User: The target is a tail fiber assembly protein from Bacteroides.

Target sequence: MEKYIYLDRENAKKGTALVFAVKDHPVKDYPAYFGGKAIEFVGEDLPHYITYVQDGDKEYVREATRIELYERGIISLPANETVSDGAIVKKTREQLVADGVITLESELSKARFDRKRQLEAVDLYDKAVLRGDVQETEMQKSIRDTYRNNWLTITDRYTDISIPIESMYPLMPDFIAYFYS

Starting minibinder: GLTLEEAKEKIKEILKDNPEIAKQLIKLVEYFAAQSDGPTIVVKPERDGKSLRVSVYVIHPETGKIDYLAARINQ

Structure prediction before any mutation:
């Protein structure tokens, strides 16, 4: 149920709520009723953190935003976020590299993990070919060998961490992907 | 319930780290308590993380009217 909460204006400017009254209906001419000291907040209850806003002749109180909580020291930002032009934004890859969040080793570790899984998948497919459960042409064998080699060499070929290592991942050949479908 | 003087002391203790807000809340309680003879006052603190809410109910015996006051601060 909506409430009409009347706050001290000067405390609201500081982010502190000092409540004069809580009503189920608006107070007629509440500025005069509260001697010019009150500002009205409408909601189900008082938020934990408030922000006073002056927009020209209009003033109001709202719940504090995430960036406001950060700027007041109430919350911290994760390593992949920063403040730019008054908003919380995600860092660019260039920024993450500069900050040491993205490193050559962190990229290579991702590829080693993914490579292991992909080479295991190729090995299982190879066993199916050897058993005669799957028929493979000479062209398909050549494509499979290239795919395996591209995975095996990815960590030696990757040097420019400005580009995600995932952009170098070889695409699983259709006939192998079909085996797993 | 509390008398006015007991409520003032309880508010001062609850808000000892925020004396200016305590003083302002006490002034509001005094104002509303003066509107009847012998009101009963309930002071209820609630903590949620860094947020402290202090609710005050001034209960007027003659009318049954309840005036609600509060302060909410972070720390």

Expert: All structures and binding outcomes here are computed predictions, not measurements.

User: Would you expect the binder swaps Q24L and R72Y to destabilise the complex?

Expert: Yes, predicted stability falls sharply. Q24 hydrogen-bonds to target N11, which leucine's side chain cannot do. R72 pairs backbones with target A17 and lies against L46, P47 and H48. The variant has no reliable pose, and either swap could be responsible. The starting design remains the reference.

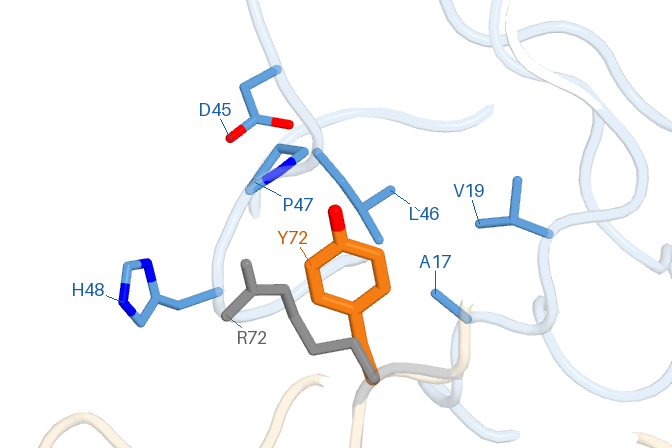
R72Y overlaid on the earlier pose near target A17, P47 and H48, with the old side chain gray, the new orange and target residues blue. Throughout, dashed lines are the polar contacts of just the one model drawn; the text counts only contacts that most of the models share.

User: Predict which way K50V with N74W shifts affinity.

Expert: Steeply downward in the model, with no dependable placement. Binder K50 only grazes target Y49, G73 and I74, while N74 rests on Y49. Tryptophan may be too bulky there.

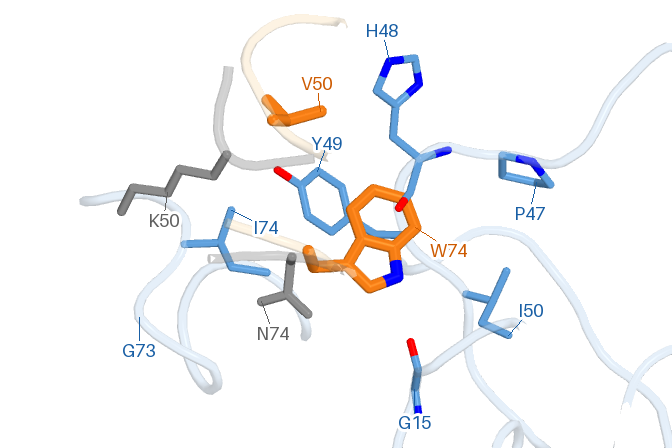
N74W and K50V overlaid on the earlier pose near target H48, Y49 and I74.

User: Is I21L with A70L an upgrade or a downgrade?

Expert: A predicted upgrade, and the new reference. In the binder's second helix, L21 reaches target L18 as well as T16, perhaps improving hydrophobic packing. In its third strand, L70 keeps alanine's backbone bond and packing with target V19. Binder R72 and N74 gain bonds to the target's H48 backbone, while D48 loses that histidine and R53 loses its salt bridge to target D45.

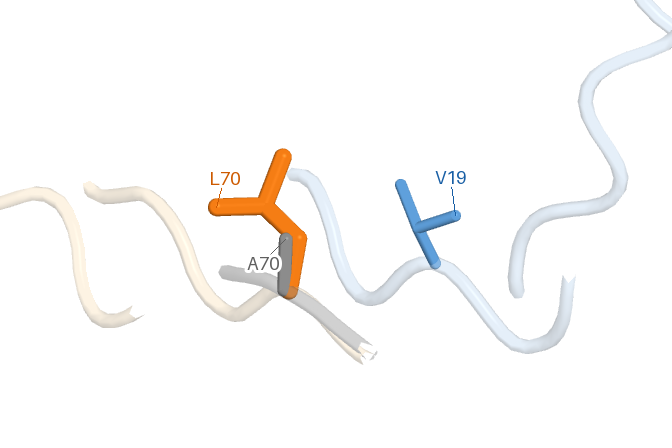
A70L beside target V19.

User: In the model, does L21N with R72F tighten or loosen the complex?

Expert: It loosens it greatly, leaving no trustworthy pose. Asparagine puts a polar group where leucine meets target T16 and L18. Phenylalanine's side chain cannot hydrogen-bond to the target's P47 and H48 backbone, where R72 bonds.

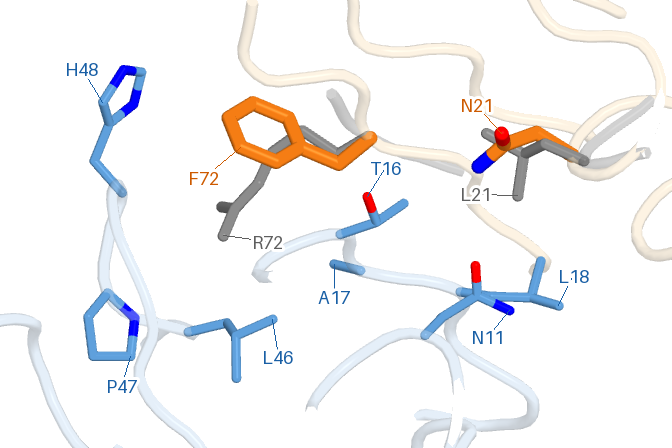
R72F and L21N overlaid on the earlier pose near target T16, L18, P47 and H48.

User: Is binding diminished with L28M and Y68M?

Expert: Yes, predicted binding is much diminished. Binder L28 sits against target L18 and F20, and Y68 against V22. Methionine is hydrophobic too, so these contacts do not explain why no clear pose emerges.

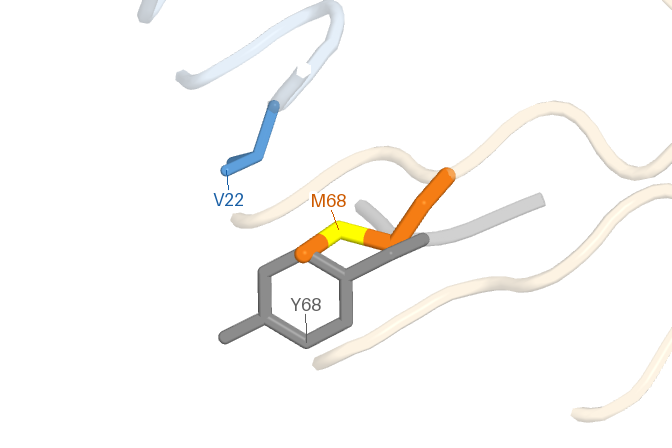
Y68M beside target V22.

User: Would you expect L21A with L69H to destabilise the complex?

Expert: Yes, severely, and the prediction settles on no pose. Alanine probably falls short of target L18, while histidine makes a more polar partner for target F20 than L69 does.

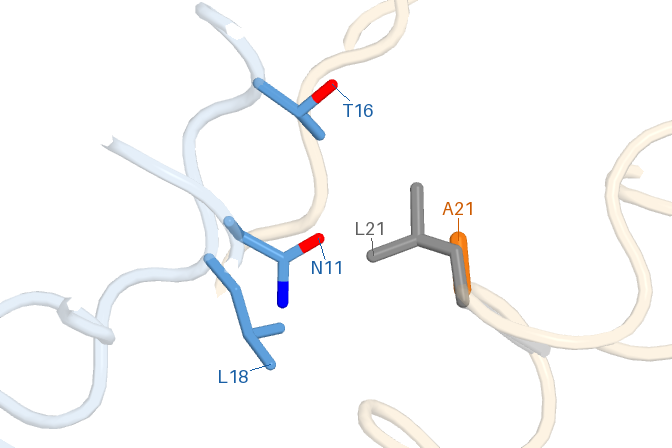
L21A overlaid on the earlier pose near target N11, T16 and L18.

User: Which way does L21K with L69I move affinity?

Expert: Predicted affinity drops a long way, and the binder sits differently. K21 finds no lasting contact, and I69 leaves target F20 to brush T146. A charge beside target L18 is plausibly unwelcome, though isoleucine's branching could also matter.

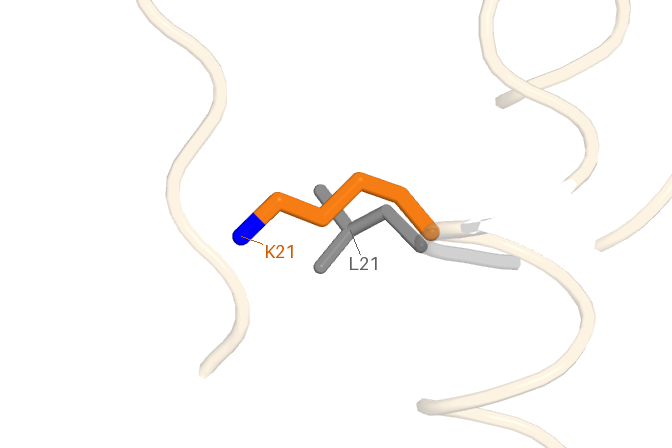
L21K, with the old binder laid onto the new pose and no target residue close enough to draw.

User: Is L28A with N74Q an upgrade or a downgrade?

Expert: A large predicted downgrade, without a credible pose. Alanine offers less surface to target L18 and F20. Glutamine's extra length may spoil the hydrogen bonds N74 makes with target H48.

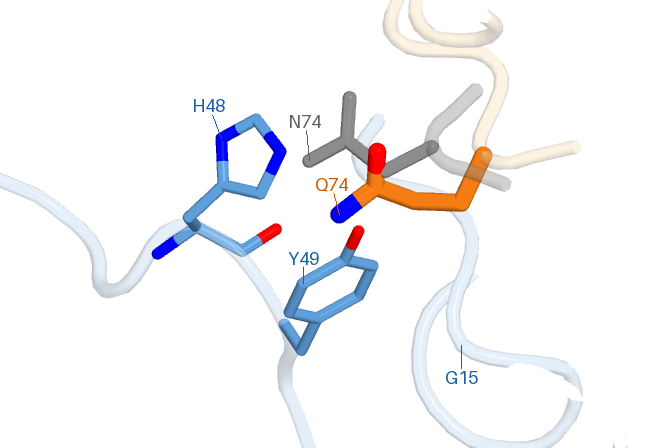
N74Q overlaid on the earlier pose near target G15, H48 and Y49.

User: Does L28Y with F32T tighten or loosen the complex?

Expert: Neither; the modelled complex is about as stable, so the reference stays. Y28 keeps target F20 but loses L18, and T32 gives up only a glancing contact with F20. Binder N74 also loses a bond to target H48, and binder K65 nears the like-charged target K23. Position 28 apparently has room for a ring.

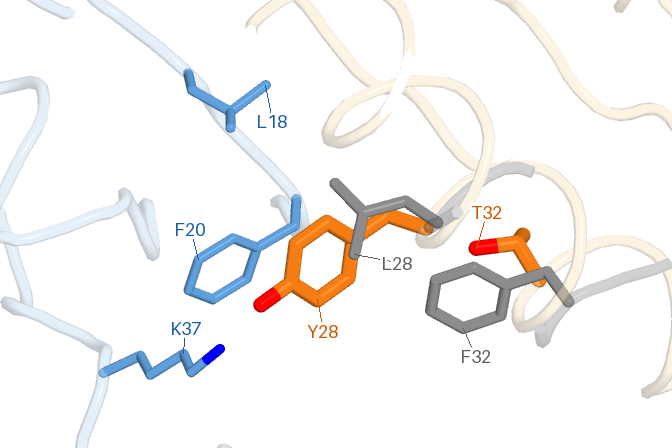
L28Y and F32T near target L18, F20 and K37.

User: Is binding diminished with D48H and R72Q?

Expert: No, predicted binding is enhanced, and this design becomes the reference. Where D48 has no stable contact, the binder's H48 lies against the target's H48 and bonds through its backbone to Y49. Q72 preserves arginine's bonds to the target's A17, P47 and H48 backbone. Binder K50 now engages target Y49, G73 and I74, although L21 loses target T16 and N74 loses some contact with target H48. The wider grip on these loops may explain the gain, but neither swap can take sole credit.

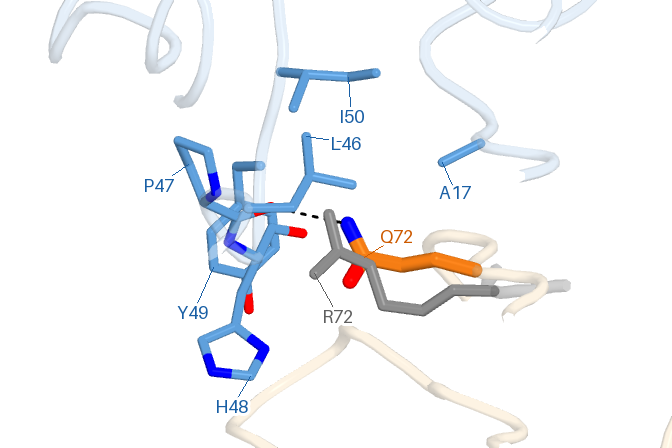
R72Q near target A17, P47, H48 and Y49.

User: Would you expect R53E with L70F to destabilise the complex?

Expert: Yes, heavily; no convincing pose is predicted. In this reference, binder R53 again forms a salt bridge with target D45, which glutamate would repel. Phenylalanine may also crowd the backbone pairing at target V19.

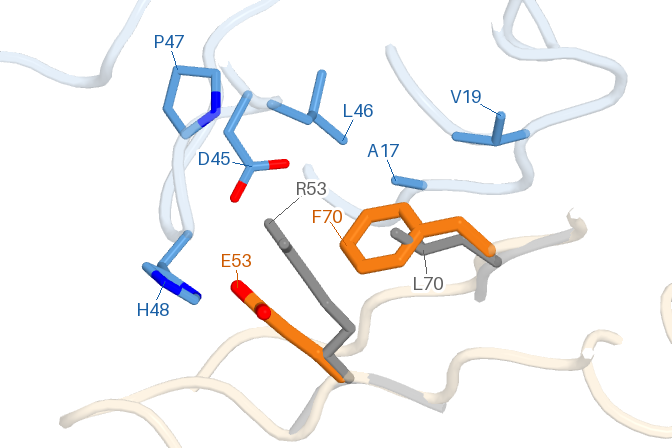
L70F and R53E overlaid on the earlier pose near target V19, D45 and L46.

User: Predict how Y68F with L70A shifts affinity.

Expert: Predicted affinity is about unchanged, and the reference stands. F68 still covers target V22, so the hydroxyl seems dispensable. A70 retains the backbone bond and packing with target V19, hinting that the earlier gain owes more to I21L than to A70L.

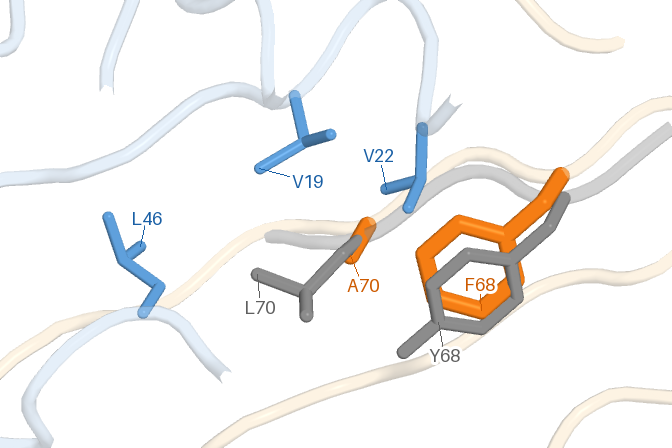
L70A and Y68F near target V19, V22 and L46.

User: Is L69R with L70R an upgrade or a downgrade?

Expert: A predicted downgrade. Both arginines keep the leucines' contacts, with R69 adding a bond to the target's F20 backbone and R70 a salt bridge to D45. However, binder Y68 loses target V22. Placing charges against hydrophobic residues may cost more than the new bonds repay.

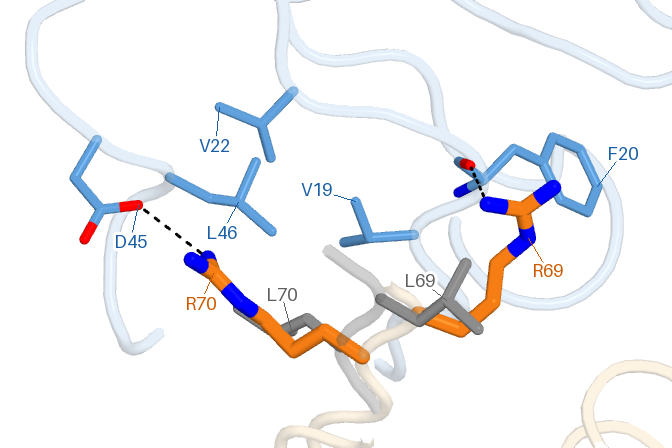
L70R and L69R near target V19, F20, V22 and D45.

User: Does L21S with N74Y tighten or loosen the complex?

Expert: The modelled complex is far looser, with no reliable arrangement. Serine is a small, polar substitute against target L18. Tyrosine may not fit where N74 bonds to the target's H48 backbone and touches Y49 and I74.

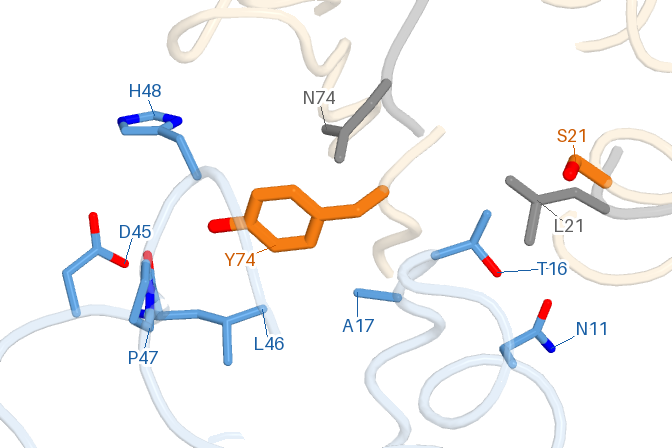
N74Y and L21S overlaid on the earlier pose near target T16, P47 and H48.

User: Is binding diminished with Y68M and L70Q?

Expert: No, predicted binding is about the same, and the reference holds. M68 still meets target V22, and Q70 keeps both contacts with V19. This points toward L28M in the earlier double methionine design, although the reference differs.

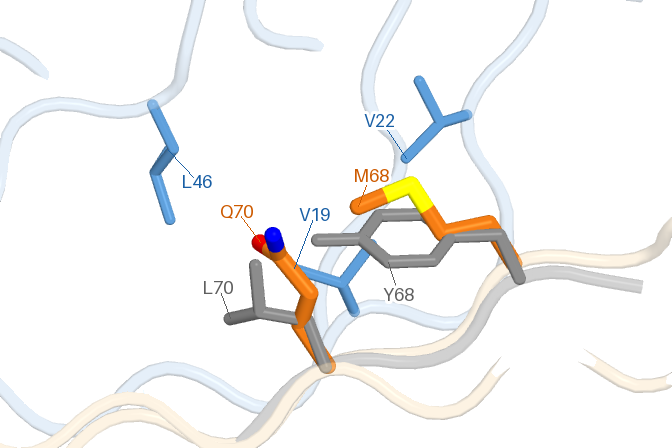
L70Q and Y68M near target V19, V22 and L46.

User: Would you expect L70F with A71K to destabilise the complex?

Expert: Yes, predicted stability plunges and no firm pose remains. Binder A71 just skims target A17 and L18, where lysine adds bulk and charge. Both designs with F70 fare badly, suggesting crowding near target V19, though neither isolates it.

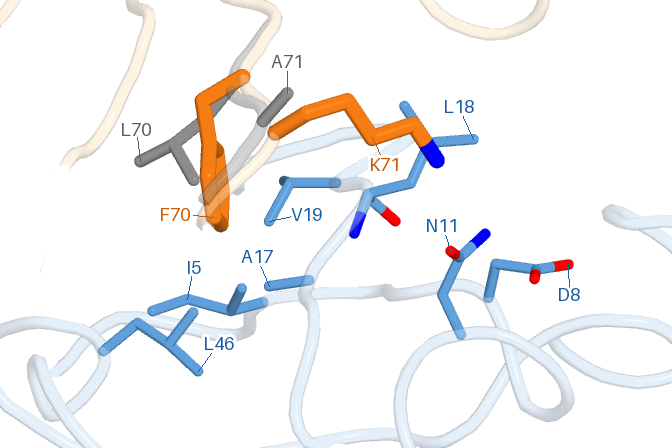
L70F and A71K overlaid on the earlier pose near target A17, L18 and V19.

User: Which design is best overall, and what does this target want?

Expert: The best carries I21L, A70L, D48H and R72Q, and is predicted to bind far better than the start.

Final sequence: GLTLEEAKEKIKEILKDNPELAKQLIKLVEYFAAQSDGPTIVVKPERHGKSLRVSVYVIHPETGKIDYLLAQINQ

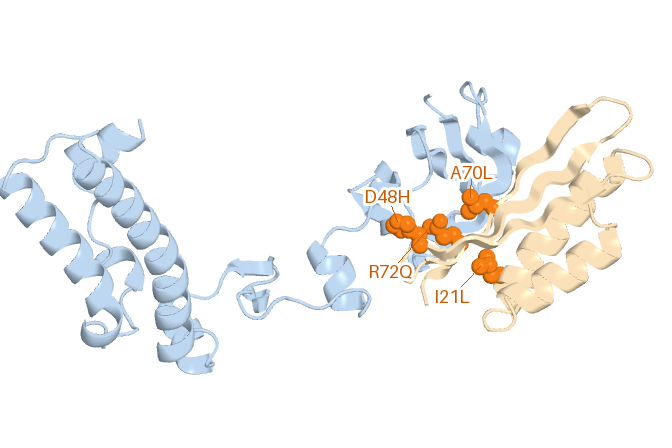
The whole final complex, with the target pale blue, the binder pale orange and side chains differing from the start as orange spheres.

The predictions favor a binder strand pairing through positions 70 and 72 with target V19 and A17. Hydrophobic binder residues L21, L25, L28 and L69 cover target L18 and F20, while Q24 bonds to N11. Position 68 accepts tyrosine, phenylalanine or methionine against target V22, and 70 accepts alanine, leucine or glutamine.

At the target's loops, they favor polar partners: binder H48, K50, S51, Q72 and N74 around target H48 and Y49, and R53 opposite D45.

The swaps to avoid, inferred from paired changes, are small or polar residues at 21, aromatic rings at 70, 72 or 74, an acid at 53, and positive charges at 69 to 71.